Mutating a nanobody against V-type ATP synthase subunit F

A methionine, long, flexible and nonpolar, sits on a helix near the N terminus of the target, about a turn from a pair of alanines. The target is V-type ATP synthase subunit F from Planctomycetota, and the binder is a nanobody.

Target sequence: MEGKAAVLGSADFVMPFAALGLDTFPTESDAEQVQENATSILKQKYALVVVAENIARSAQVVFETTQKKATPCVVVVPFTTEPEGIATESLGTMLRMATGINILKN

Starting nanobody: QVQLQESGGGLVQPGGSLRLSCAASGFTISSDDMYWVRQAPEKGLEWVSTIEGKGGRTYYKDSVKGRFTVSRDNAKNTLYLQMNSLKPEDAAQYYCAKGIYKDGPIRVTFDSRGQGTQVTVSS

Predicted complex (target, then binder):
């Protein structure tokens, strides 16, 4: 897995990922801002994009164009108010794949 | 040289309080987002709290909301974490860290973090 990962979501959603050293794109939830950020993400050529569930529909408008290319792989993660988050194990696996050796060296 | 020095940890009983400090040098803490993270023995690094450089808006991990307060004193170039109602699960090595923003994504750099300060909560 060679490349970098981006995380798109509200400020609250992305802060844990930023603290882990991932590139994050905090956004308000309105479709215009979500799509503006999603467009910026595509231009920066990430291998993996993690998208918060509550904005995924708006972001999908932009990311549907990735069907022309093998990258980025776009993964939607539940934006949960529950303490344990439904996709915690799956998210951990995806982050490990995306962060590989290049991120975890320090 | 960017340097961060954490202090204020110690041993406290459940329900007790501690105030952590993070003295910064080599940059102005109000210019960048500042983060508190922690690492417990059997867990990886965990985000705790963030204070934004511009505007000072604060963010907290759900399990610490209402108990922890992040703040800063710009005159002393120092970041603080007030921890109240401490629980055994809060025991960890605590680090402060500096965010990077350069007309793009936001992330935390670990090259500038200090040695950390230990918080121990007796059961």
């Amino acid at each position: 897995m060679e490349g970098k990962a981006a995380v798109l979501g509200s400020a609250d959603f992305v802060m844990p990922f930023a603290a882990l050293g991932l590139d994050t794109f905090p956004t308000e939830s309105d479709a215009e801002q979500v799509q503006e950020n999603a467009t910026s993400i595509l231009k920066q050529k990430y291998a993996l994009v993690v998208v918060a569930e509550n904005i995924a529909r708006s972001a999908q408008v932009v990311f549907e164009t990735t069907q022309k290319k093998a990258t980025p792989c776009v993964v939607v993660v539940p934006f949960t108010t529950e303490p344990e988050g439904i996709a915690t194990e799956s998210l951990g696996t995806m982050l490990r794949m995306a962060t590989g050796i290049n991120i975890l060296k320090n | 040289q960017v340097q961060l020095q954490e202090s204020g940890g110690g041993l406290v009983q459940p329900g007790g309080s501690l105030r952590l400090s993070c003295a910064a040098s080599g940059f102005t803490i109000s210019s960048d987002d500042m983060y508190w993270v922690r690492q417990a023995p059997e867990k990886g690094l965990e985000w705790v709290s963030t204070i934004e450089g511009k505007g000072g808006r604060t963010y907290y991990k759900d399990s610490v909301k209402g108990r922890f307060t992040v703040s800063r004193d710009n005159a002393k170039n120092t970041l603080y974490l007030q921890m109240n109602s401490l629980k055994p699960e809060d025991a960890a090595q605590y680090y402060c860290a500096k965010g990077i923003y350069k007309d793009g994504p936001i992330r935390v750099t670990f090259d500038s973090r200090g040695q950390g300060t230990q918080v121990t909560v007796s059961s």

Every structure and outcome here is computed, and none comes from an experiment. Each design adds a mutation to the best sequence so far, the incumbent, and is compared with it. Residues are numbered sequentially along each chain, not by an antibody scheme.

Once leucine is in place of Val108 in the binder's CDR3, affinity is predicted to be lower. Neither the starting nanobody nor the variant settles into a reliable pose, so contacts cannot explain the drop. Valine stays.

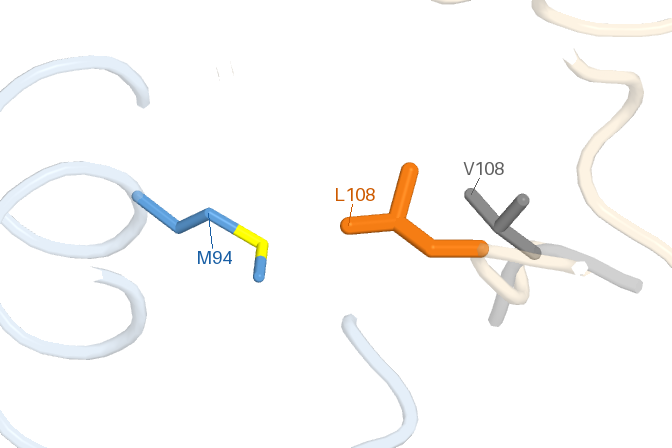
Leucine in place of Val108 near target Met94, with the old binder laid onto the new pose, the old side chain gray, the new one orange and the target blue. Here and below, any dashes link polar atoms that lie close in one sampled model; the description keeps to bonds found in a majority of the models.

The design with asparagine in place of Tyr59, in CDR2, is modelled to bind less strongly than the incumbent. Its placement on the target is also uncertain, which leaves the cause open.

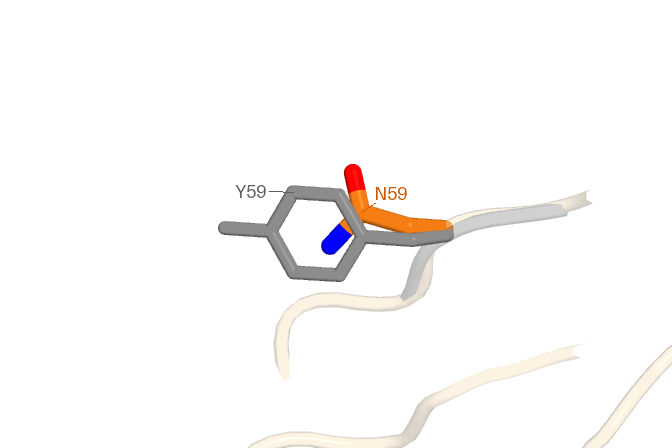
Asparagine in place of Tyr59, with the old binder laid onto the new pose and no target residue close enough to draw.

For glutamate in place of Thr50, also in CDR2, the predicted outcome is a loss of affinity. The mutation adds a negative charge, but there is no dependable structure to show what it meets. The starting sequence remains the incumbent.

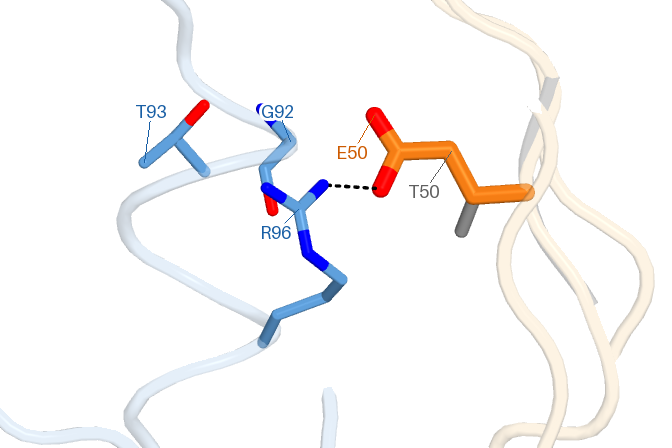
Glutamate in place of Thr50 near target Gly92, Thr93 and Arg96, with the old binder laid onto the new pose.

With valine in place of Pro105 in CDR3, the modelled association improves. A credible pose now appears, with Val105 resting against target Asp23 and Phe25, where a loop runs into a strand. Proline restricts the backbone and lacks an amide hydrogen, so removing it may let CDR3 lie along that strand. This design becomes the incumbent.

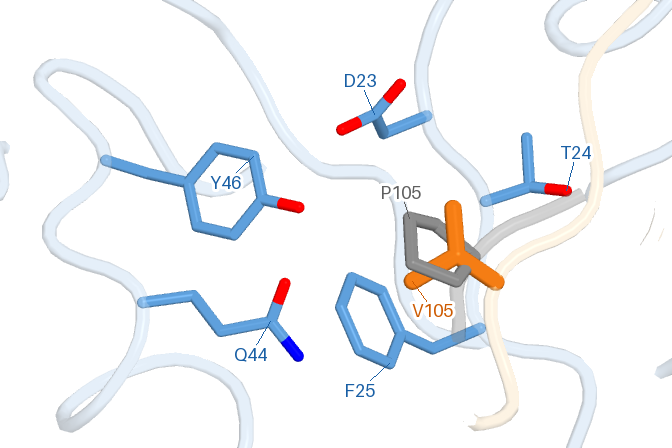
Valine in place of Pro105, with target Asp23, Thr24, Phe25, Gln44 and Tyr46.

Once leucine is in place of Tyr59 in CDR2, affinity is expected to be far lower. In the incumbent, the tyrosine lies against Asp12 and Met15 of the target helix, whereas the variant cannot be placed with confidence. Leucine is shorter and has no polar tip, which may suit this partly charged patch poorly. Tyrosine stays.

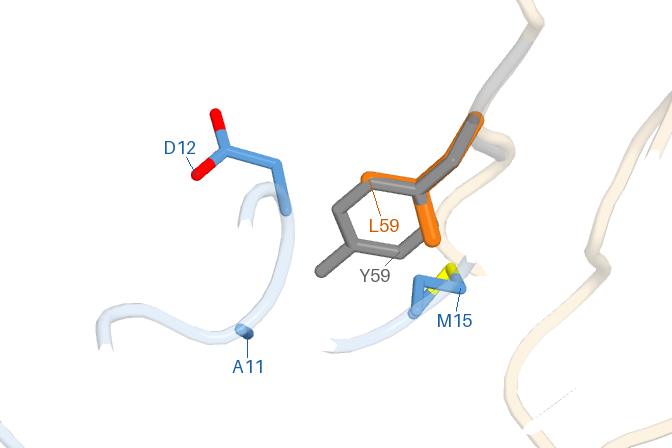
Leucine in place of Tyr59, overlaid on the earlier design's pose beside target Asp12 and Met15.

The design with leucine in place of Ile106, in CDR3, is predicted to bind more strongly than the incumbent. Both residues touch target Pro26 and hydrogen bond through their backbone to target Thr24, but leucine also reaches target Ala18. Moving the side chain's branch outward probably fills the space between strand and helix better. In the framework, binder Leu45 gains contact with target Ile103 and Leu104, although binder Glu46 comes near the like charge of target Glu89. Leu106 is carried forward.

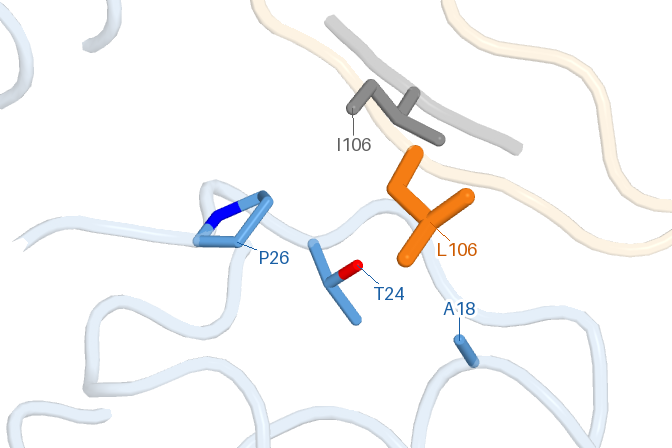
Leucine in place of Ile106, with target Ala18, Thr24 and Pro26.

For phenylalanine in place of Tyr35 in CDR1, the prediction is a gain of affinity. The ring keeps its contacts with target Met15 and Ala19 and adds Ala18. These side chains offer a hydroxyl no hydrogen bond, so removing it plausibly makes the ring easier to bury. Binder Leu106 now meets target Met15 and binder Arg107 leans on target Asp23, while binder Phe110 leaves target Ala19. Phe35 joins the incumbent.

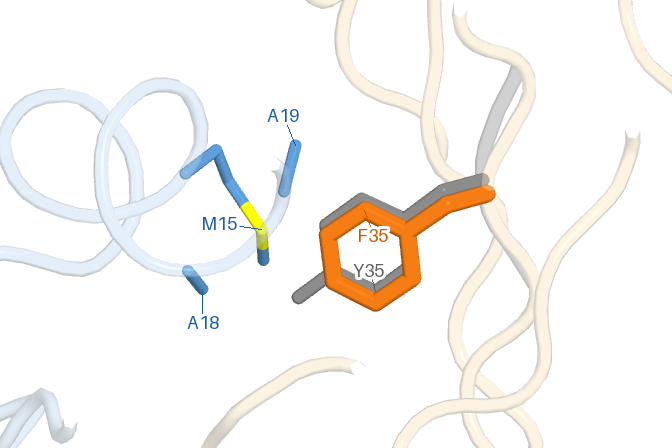
Phenylalanine in place of Tyr35, with target Met15, Ala18 and Ala19.

Once leucine is in place of Val108 in this incumbent's CDR3, computed affinity is far lower. Valine sits on target Ala18 and Ala19 and forms a main-chain hydrogen bond with Ala18. Leucine still touches both but loses the bond. Binder Phe35 also parts from target Ala19, binder Leu45 from target Leu20, and binder Lys61 from its salt bridge with target Glu89. The longer side chain may prop the nanobody away from the helix, and it is dropped.

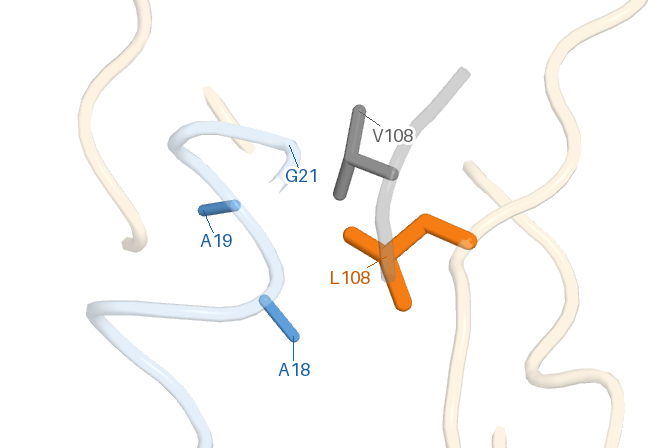
Leucine in place of Val108, with target Ala18, Ala19 and Gly21.

The design with asparagine in place of Phe35, in CDR1, is modelled to bind far less strongly than the incumbent. The ring that covers target Met15, Ala18 and Ala19 is gone, and no reliable pose remains. A small polar amide is probably a poor cover for this hydrophobic face.

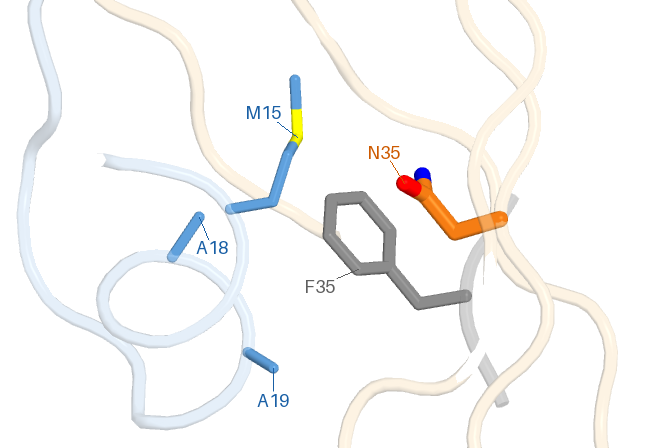
Asparagine in place of Phe35, with target Met15, Ala18 and Ala19.

For lysine in place of Val105 in CDR3, the predicted outcome is essentially no change in affinity. Lysine keeps valine's contacts with target Asp23 and Phe25, adding a salt bridge to Asp23 and a hydrogen bond to target Gln44. However, binder Arg107 gives up its own packing and salt bridge with that aspartate, and binder Val108 loses its hydrogen bond to target Ala18. Gains and losses appear to cancel, and Val105 stays.

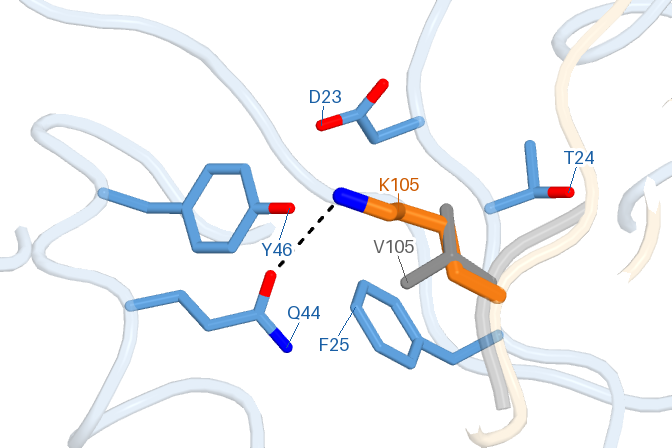
Lysine in place of Val105, with target Asp23, Thr24, Phe25, Gln44 and Tyr46.

With aspartate in place of Ser30 in CDR1, the computed association seems to hold. Neither residue makes lasting contact with the target, so the added charge probably has little to act on. The incumbent is unchanged.

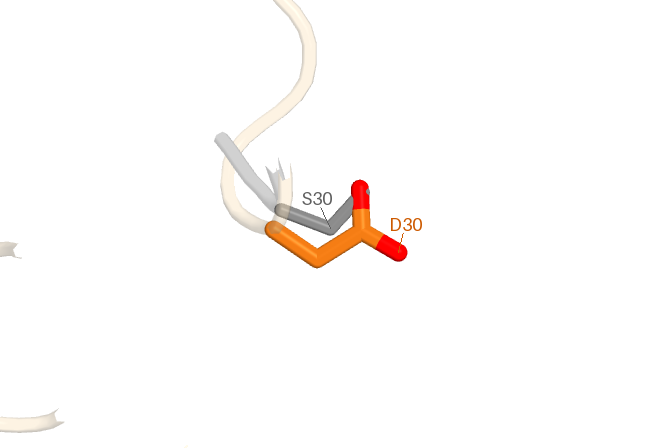
Aspartate in place of Ser30, with no target residue near enough to draw.

Once leucine is in place of Tyr101 in CDR3, affinity is predicted to fall steeply. The tyrosine only grazes target Pro26, yet the variant has no trustworthy pose. So light a contact does not explain the loss, though the ring might support the shape of CDR3. Tyrosine is kept.

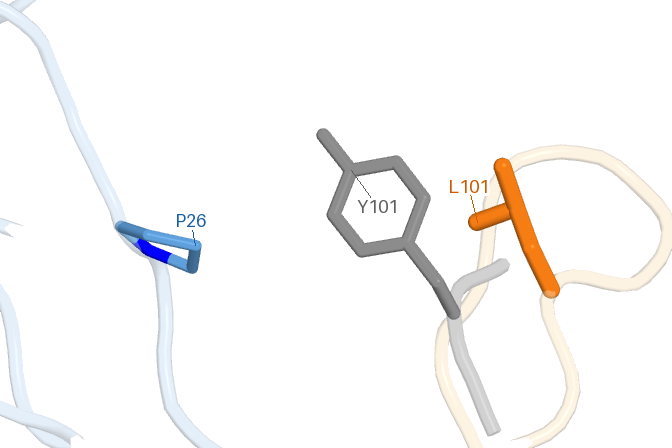
Leucine in place of Tyr101, overlaid on the earlier design's pose beside target Pro26.

The design with alanine in place of Val105 is expected to bind about as strongly as the incumbent. Even this small CDR3 side chain touches target Asp23 and Phe25. Binder Arg57 gains a salt bridge to target Glu28, and binder Arg107 reaches target Gly21. Meanwhile binder Leu45 leaves target Leu20, and target Glu89 loses both its bridge to binder Lys61 and its unfavorable closeness to binder Glu46. Valine stays, but since alanine and lysine do as well, the earlier gain here probably comes from removing proline.

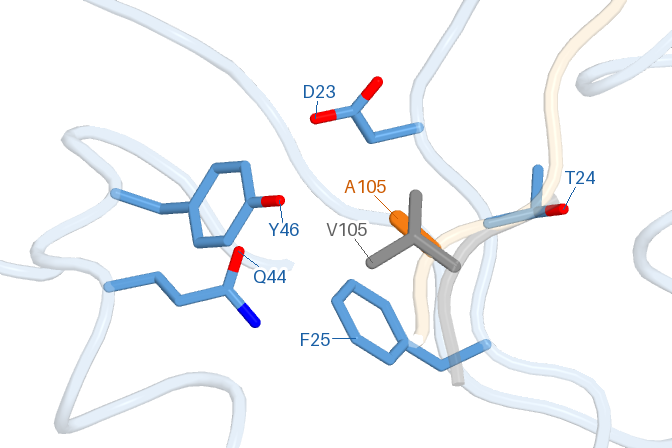
Alanine in place of Val105, with target Asp23, Thr24, Phe25, Gln44 and Tyr46.

For tyrosine in place of Arg107 in CDR3, the prediction is a large loss of affinity. Arginine lies against target Asp23 and pairs with its charge, while the tyrosine variant finds no convincing placement. The aspartate seems to need a positive partner. That would also explain why the Lys105 design, which supplies a substitute, tolerates losing this bridge.

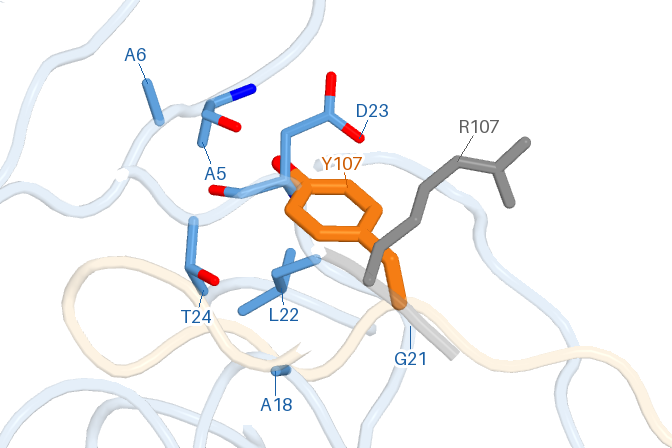
Tyrosine in place of Arg107, overlaid on the earlier design's pose near target Ala18, Gly21, Leu22, Asp23 and Thr24.

With arginine in place of Tyr59 in CDR2, the predicted association stays about level. Like tyrosine, arginine spans target Ala11, Met15 and Asp12, but it meets the aspartate through a salt bridge. Given the losses with asparagine and leucine, this position seems to favor a long side chain with a polar end. The incumbent keeps Tyr59.

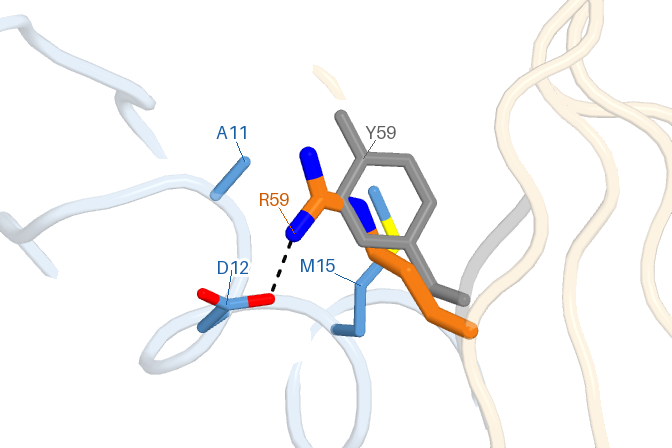
Arginine in place of Tyr59, with target Ala11, Asp12 and Met15.

Once tryptophan is in place of Val108 in CDR3, modelled affinity is far lower. The main-chain bond to target Ala18 survives, and tryptophan adds hydrogen bonds to the backbone of target Ala18 and Ala19. Yet it packs only against Ala19, and binder Phe110 loses touch with target Ile103. As with leucine, excess bulk is the likely problem, and the extra bonds do not appear to repay it.

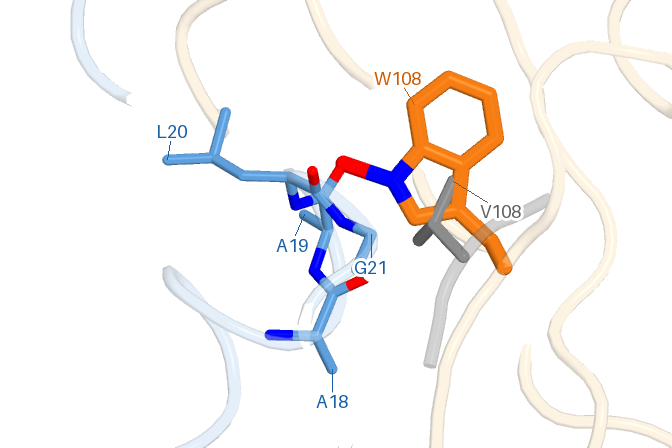
Tryptophan in place of Val108, with target Ala18, Ala19, Leu20 and Gly21.

The best design overall carries valine in place of Pro105, leucine in place of Ile106 and phenylalanine in place of Tyr35. It is predicted to bind far better than the starting nanobody, although confidence in its interface is only moderate.

Final nanobody: QVQLQESGGGLVQPGGSLRLSCAASGFTISSDDMFWVRQAPEKGLEWVSTIEGKGGRTYYKDSVKGRFTVSRDNAKNTLYLQMNSLKPEDAAQYYCAKGIYKDGVLRVTFDSRGQGTQVTVSS

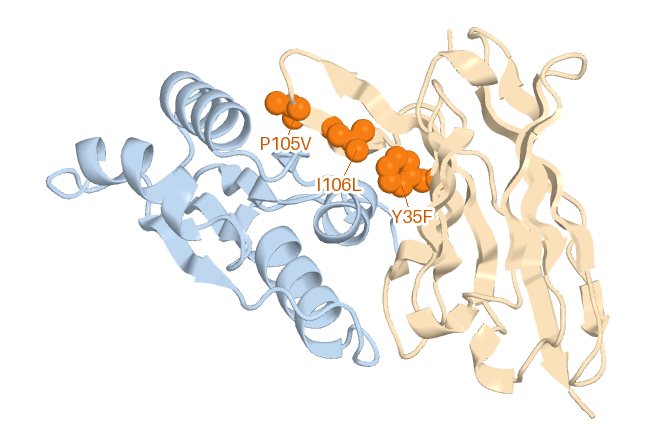
The whole final complex, with the target pale blue, the binder pale orange and the side chains that differ from the start as orange spheres.

The predictions favor a binder that covers target Met15, Ala18 and Ala19 with closely fitting nonpolar side chains: phenylalanine at binder position 35, leucine at 106 and a compact valine at 108. The CDR3 backbone adds hydrogen bonds to target Thr24 and Ala18. Binder Trp47 and Thr50 also lie on the helix, while binder Leu45 and Phe110 meet target Ile103, though no mutation tests these residues in this pose.

Around that core, the predictions favor arginine at binder position 107 facing target Asp23, tyrosine or arginine at 59 facing target Asp12, and keeping binder Tyr101. Position 105 accepts valine, alanine or lysine. They disfavor proline at 105, extra bulk at 108, polar groups at 35, shorter side chains at 59, and leaving target Asp23 without a positive partner.